Biochemist: This site mixes exposed hydrocarbon with polar and charged groups, so a binder must cover greasy patches without stranding a charge. What are we working with?

Structural biologist: The target is a DUF6950 family protein from Caulobacteraceae, possibly just one domain, and the binder is an antibody Fv. All structures and binding effects here are computed, not measured.

Biochemist: The target sequence is: MLDRFLEEATARRFRDGEWDCQLFPAEWVLRVTGLDPAAEWRGRYSTALGRERILKRGGGPLAVMTKGAESVGLQRTSEPKRGDIGLIRVGGRHYGAVCLGGLWAVATSKGLAAVKPDEVERAWGGAAWLSS

The starting Fv, numbered sequentially along each chain, is: VH: EVKLVESGGGLVKPGGSLKLSCAASGFDFSYYSMSWVRQSPEKRLEWVAEVKAFSNITYYPDTVTGRFTISRDNAKNILYLEMSSLRSEDTAMYYCTRLNIGIPESISADYWGQGTLVTVSA VL: DILLTQSPASLSASVGETVTITCRASENVGDDLAWYQQKQGKSPQLLVYNAYNLAEGVPSRFSGSGSDTQFSLKINTLQPEDFGTYYCQHSDEYPFTFGGGTKLEIK

Co-folded model of the target and the binder:
Amino acid sequence: MLDRFLEEATARRFRDGEWDCQLFPAEWVLRVTGLDPAAEWRGRYSTALGRERILKRGGGPLAVMTKGAESVGLQRTSEPKRGDIGLIRVGGRHYGAVCLGGLWAVATSKGLAAVKPDEVERAWGGAAWLSS
Amino acid sequence: EVKLVESGGGLVKPGGSLKLSCAASGFDFSYYSMSWVRQSPEKRLEWVAEVKAFSNITYYPDTVTGRFTISRDNAKNILYLEMSSLRSEDTAMYYCTRLNIGIPESISADYWGQGTLVTVSA
Amino acid sequence: DILLTQSPASLSASVGETVTITCRASENVGDDLAWYQQKQGKSPQLLVYNAYNLAEGVPSRFSGSGSDTQFSLKINTLQPEDFGTYYCQHSDEYPFTFGGGTKLEIK
């Protein structure tokens, strides 16, 4: 399931409010669970500046992502596994990401990247739902 | 420890065909876009094919479109370049490269093989 | 296609000098520019990505700068191992293209 999702994600065009680095992990969770952790925020912005304003008003990227993950029943983990989602930091910026194991997938304007983060600020998952 | 080893180069007549291989090791091959870059005898570098990570989406410049086909075998960690309708202008050293998306967002070839020589001559 | 023009085409410098190589893009490429070093008989190696980020293992005497259409690679305190040819490359849009190269000879 994850491999097919990543393949499909490669064909998607980056577009703030529809497909971006914050919505990428939410789309994965929606695919697996049928529940949208970004339901409150999806489609409410169309630019990078608009995205940053919505995150700031929600208390920052960590607070927004935590609320979304909890709303669909994901649990915080200190040992993220393949298929878990997270908020990572690279180059002083936060990204929503999907764990690949040792690396993390991030949606960028140049496509899907596998990165080694400077920090995994928080991760969420559920062992039973992530078996693919 | 990242290693890219090209093979399959050689001498071929105009209009001929050739298939290059690149054996990859030391990294998670399927997580990276891969490309071929050629260097002419005049030392000009030209990107000639790319295949995306996680998929089989490909890109080519107009100079080779319809004649070159890039492909990958993620199970074997091998990148291929099939070349047909070869011309003397295709004479070059062909390098296998690993592409990386540098955050915030450039694409660069962060690892190169040593190259395999293709000579197209009557 | 976006054309990258490098200057100078070649230069000679002594060990210990500071040199600067330039790359000009025919269109705005933002920060989507990389620099490569190719030593005689070897394949190219990445030096700089995102116009200013050093690749892993690259000595701090190298630095990249610029944006949009004007870019520079600076080599402080030139070392004997720095001779070779330097190429810029953009990744703003397909096709990605390379500059014509700058050959650096050390006296």

Where do they meet?

Structural biologist: Heavy CDR-H2 lies against the target's helical L6, T10 and A11, while heavy Y31 covers target L100, L103 and A114. CDR-H3 reaches target V90, Y95 and the loop around S109, and light D32 forms a salt bridge with target K110.

Biochemist: What comes of heavy Y31H, F54Y and I103V?

Structural biologist: The trio is computed to be strongly unfavorable. Heavy F54 sits among target L6, L100 and L112, where an added hydroxyl may be unwelcome, and the other mutations shrink contacting side chains. The mutant cannot be placed reliably, so the cause stays open.

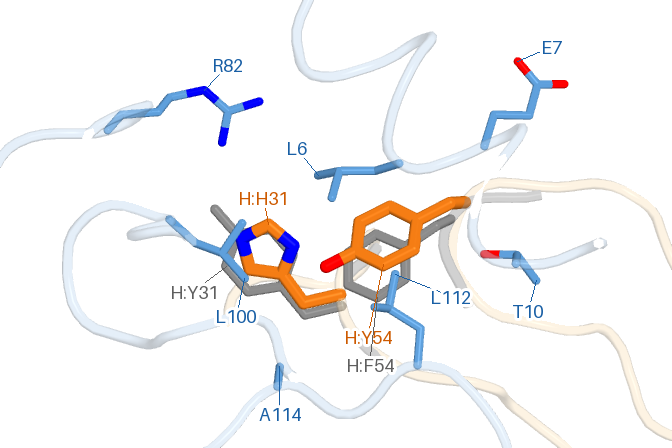
Heavy F54Y and Y31H near target L6, R82, L100 and L112, with old side chains gray, new ones orange and target residues blue. Here and below, any dashes link polar atoms that lie close in one sampled model; the text counts only contacts that most of the models share.

Biochemist: Back at the start, what about heavy F54V with I57Y?

Structural biologist: This pair is also computed to be very unfavorable, with no dependable binding geometry. Valine may underfill the leucine patch, or tyrosine may crowd target T10 and A11, which heavy I57 covers.

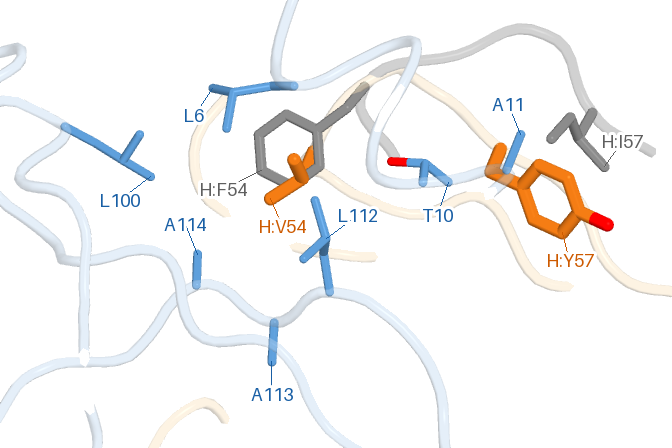
Heavy F54V and I57Y near target L6, T10, A11 and L112.

Biochemist: And heavy A53L with light D92Y?

Structural biologist: These are computed to be favorable and become the running best. Alanine only grazes target T10, whereas leucine nestles against T10, L112 and A113, plausibly filling spare room. Light Y92 gains a backbone hydrogen bond to target K110, and heavy E105 bonds to target Y95. Either mutation could account for the gain.

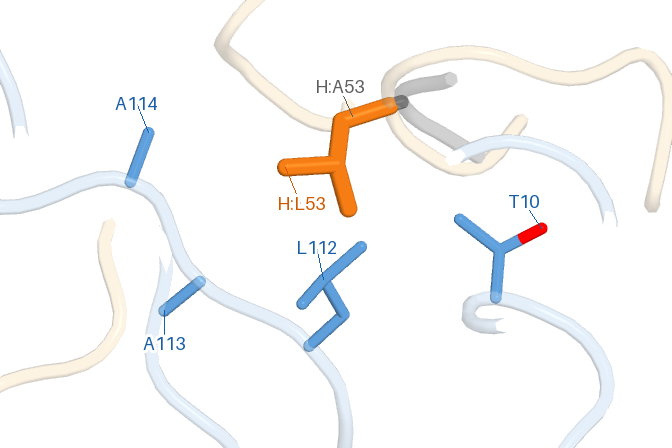
Heavy A53L beside target T10, L112, A113 and A114.

Biochemist: On that design, how do heavy Y31F and L53I fare?

Structural biologist: The round is computed to be unfavorable. Phenylalanine keeps tyrosine's nonpolar contacts but loses its hydrogen bonds to target R82 and the L100 backbone. Isoleucine shifts its packing from target T10 toward A114, while its backbone bonds to T10. The costs cannot be separated.

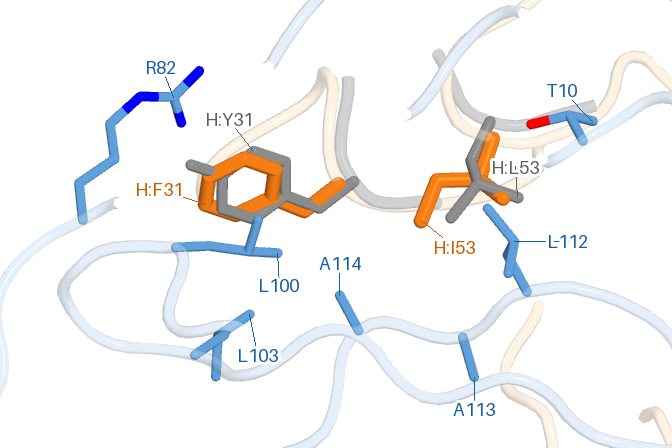
Heavy Y31F and L53I near target T10, R82, L100 and A114.

Biochemist: Suppose heavy Y31F comes with heavy I103V instead?

Structural biologist: Against the running best, that is computed to be unfavorable. Heavy F31 lacks both hydrogen bonds and the contact with target A114. Valine still touches target V90 and Y95, but heavy E105 loses its bond to Y95, which may contribute.

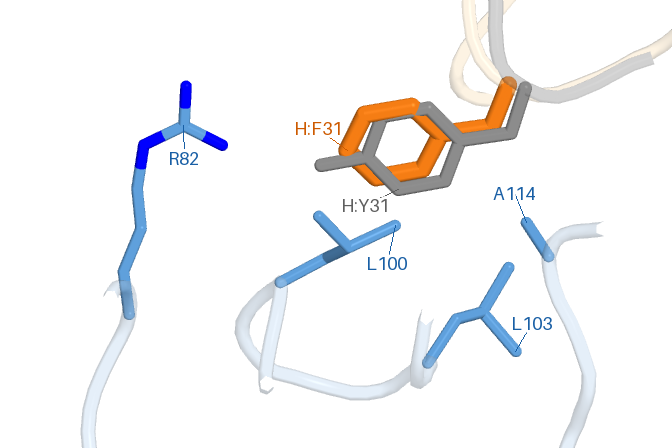
Heavy Y31F with target R82, L100, L103 and A114.

Biochemist: What about heavy Y31W, Y32L and E105S?

Structural biologist: The effect is computed to be sharply unfavorable, and the complex is too uncertain to read. Tryptophan may be too bulky by target L100, while heavy Y32 only brushes target L103 to begin with. Serine is probably too short to replace glutamate's bonds to target Y95 and S109.

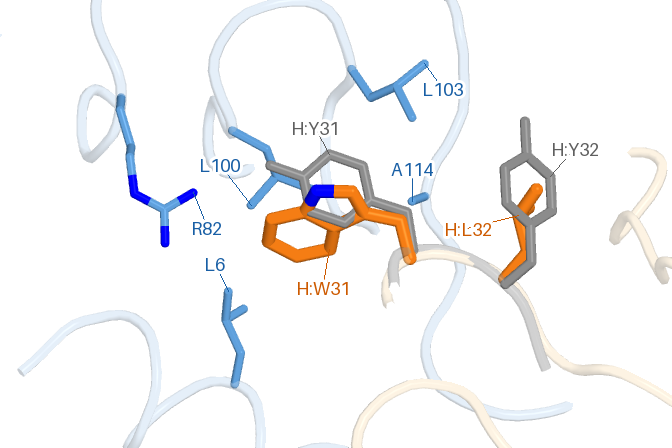
Heavy Y31W and Y32L near target R82, L100 and L103.

Biochemist: How about heavy L53W, S55D and I107K?

Structural biologist: Together they are computed to be highly unfavorable, leaving no trustworthy arrangement. Tryptophan could overfill leucine's space, aspartate replaces a serine bonded to target T10, and lysine puts positive charge where isoleucine rests against target K110. Any of these might be responsible.

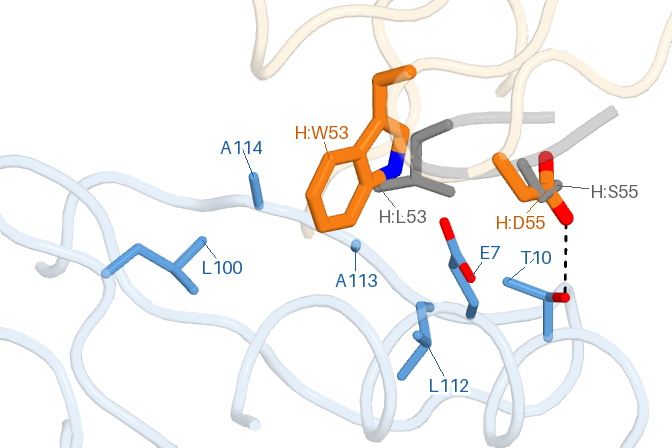
Heavy L53W and S55D near target E7, T10 and L112.

Biochemist: What happens with heavy P104D and light Y94K?

Structural biologist: They are computed to be unfavorable. Neither position engages the target much, before or after. However, heavy I101 leaves target K110 and A113, and heavy E105 loses its bond to target Y95, suggesting that CDR-H3 settles differently.

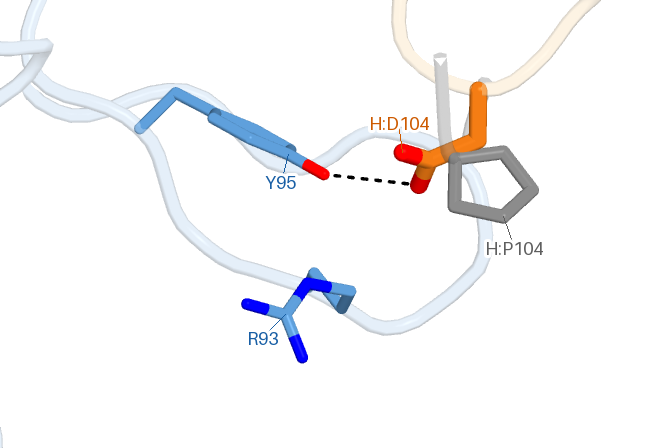
Heavy P104D near target R93 and Y95.

Biochemist: And heavy Y31F and N100T with light D31T?

Structural biologist: This set is computed to be favorable, so all three join the running best. Heavy F31 covers target L100, L103 and A114 without tyrosine's hydrogen bonds, so those appear dispensable here. Neither threonine makes a lasting contact. Heavy E105 now leans on target Y95, while light S91 and Y92 lose their backbone bonds to target K110. The contacts offer no clear explanation.

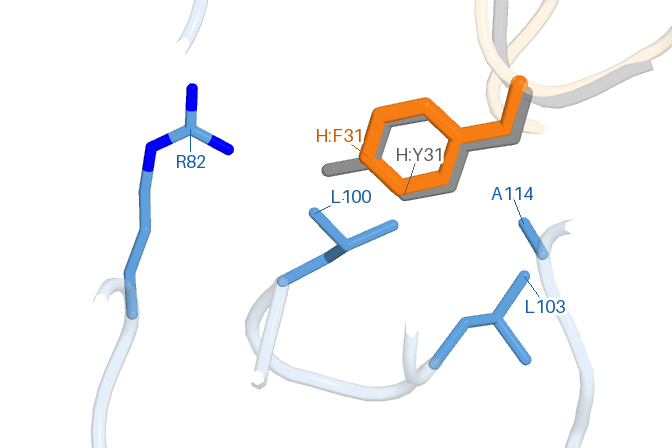
Heavy Y31F among target R82, L100, L103 and A114.

Biochemist: From there, what do heavy L53N and P104D do?

Structural biologist: The combination is computed to be unfavorable. Asparagine trades leucine's packing against target L112 and A113 for a hydrogen bond to the L112 backbone, perhaps a poor exchange on a greasy strand. Aspartate finds no partner, and heavy E105 parts from target Y95, as in the earlier round with heavy P104D.

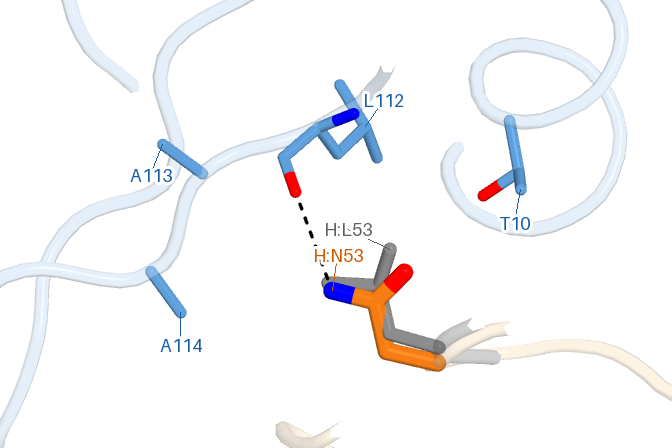
Heavy L53N beside target T10, L112, A113 and A114.

Biochemist: What about heavy D28E with P104G?

Structural biologist: The pair is computed to be favorable and is carried forward. Neither position has a persistent target contact in either form. Heavy E105 gains a backbone bond to target K110, and heavy I103 moves from target V90 to G91, though other packing is lost. Glycine may let the loop relax, but its contribution is not isolated.

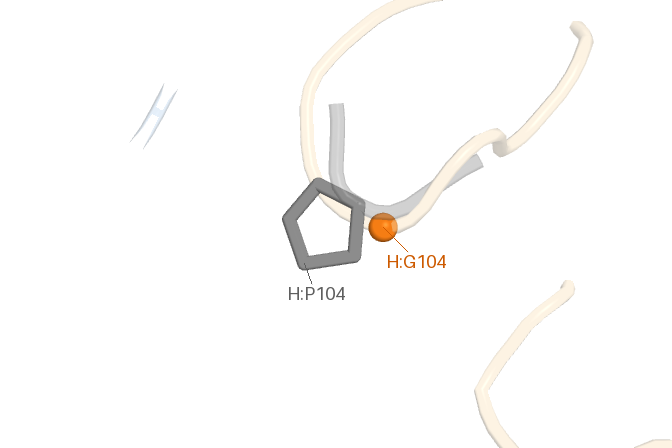
Heavy P104G, with no target residue near enough to show.

Biochemist: And heavy I103R with S106T?

Structural biologist: That is computed to be essentially neutral, so the running best stands. Arginine lies against target G91 as isoleucine does, and threonine, like serine, only skims target K110. This edge may be exposed enough to tolerate a charge.

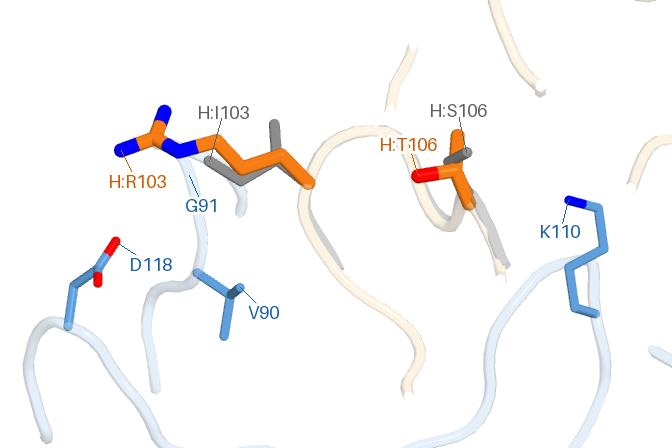
Heavy I103R and S106T near target V90, G91, K110 and D118.

Biochemist: How do heavy Y32A and E105R fare?

Structural biologist: They are computed to be severely unfavorable. By now heavy E105 has a salt bridge to target R93 and hydrogen bonds to Y95, S109 and K110. Arginine keeps none of these, and R93 probably repels it. Alanine also gives up tyrosine's contact with target L103, so charge reversal may be only part of the cost.

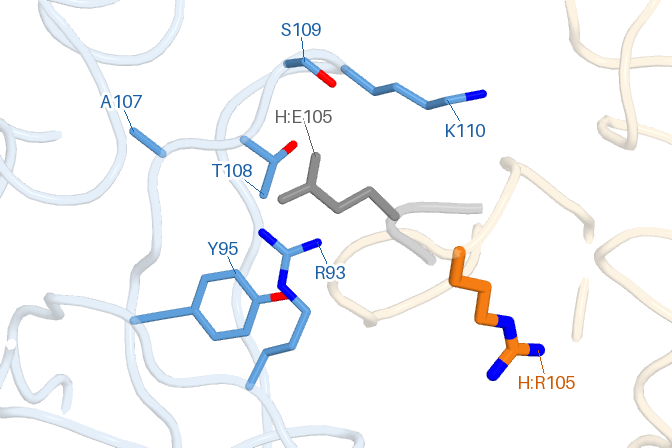
Heavy E105R near target R93, Y95, S109 and K110.

Biochemist: What of heavy K52T with light S91D?

Structural biologist: The result is computed to be unfavorable. Aspartate adds a salt bridge and a backbone bond to target K110, but threonine largely loses lysine's contact with target T10. That loss, or the cost of stripping water from a second carboxylate near K110, may outweigh the new bonds.

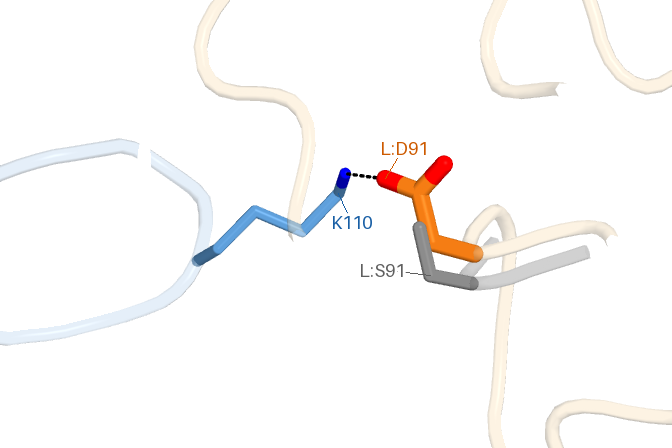
Light S91D beside target K110.

Biochemist: And heavy I107Y with light D32E?

Structural biologist: These are computed to be unfavorable. Tyrosine still rests against target K110 and glutamate keeps the salt bridge, so the contacts do not reveal why. The larger side chains may simply fit less comfortably.

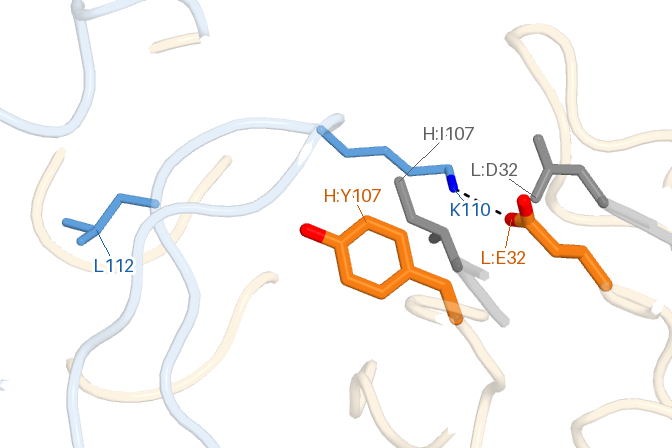
Light D32E and heavy I107Y near target K110 and L112.

Biochemist: Which design comes out best overall?

Structural biologist: The one carrying heavy D28E, Y31F, A53L, N100T and P104G with light D31T and D92Y. It is computed to be far more favorable than the start, and its interface is predicted with confidence.

Its sequence is: VH: EVKLVESGGGLVKPGGSLKLSCAASGFEFSFYSMSWVRQSPEKRLEWVAEVKLFSNITYYPDTVTGRFTISRDNAKNILYLEMSSLRSEDTAMYYCTRLTIGIGESISADYWGQGTLVTVSA VL: DILLTQSPASLSASVGETVTITCRASENVGTDLAWYQQKQGKSPQLLVYNAYNLAEGVPSRFSGSGSDTQFSLKINTLQPEDFGTYYCQHSYEYPFTFGGGTKLEIK

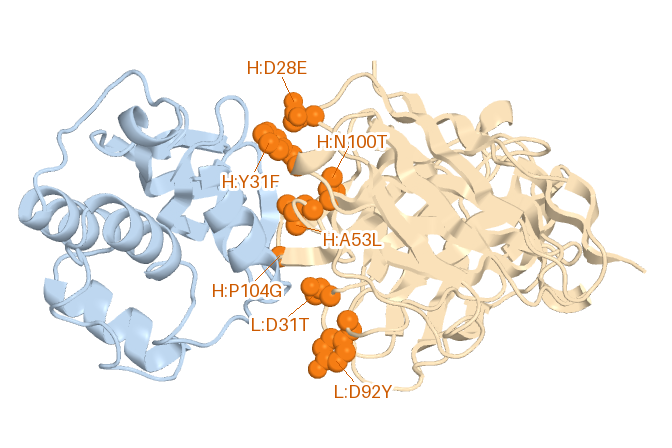
The final complex, with the target pale blue, the binder pale orange and side chains that differ from the start as orange spheres.

Biochemist: So what does this target want from a binder?

Structural biologist: The predictions favor nonpolar cover for its leucines: phenylalanine at heavy 54 against target L6, L100 and L112, and aromatic rings at heavy 31 and 32 over L103. They favor leucine at heavy 53 by target A113, with heavy K52, S55 and I57 kept around T10.

The polar side is predicted to suit glutamate at heavy 105, linking target R93, Y95 and S109, with light D32 and heavy I107 holding target K110. Glycine at heavy 104 fares well, and heavy 103 appears to accept isoleucine or arginine.

The predictions discourage tryptophan at heavy 31 or 53, replacing heavy F54 or E105, aspartate at heavy 104, and extra bulk or charge around target K110. Since every round changes several residues, these preferences remain inferences.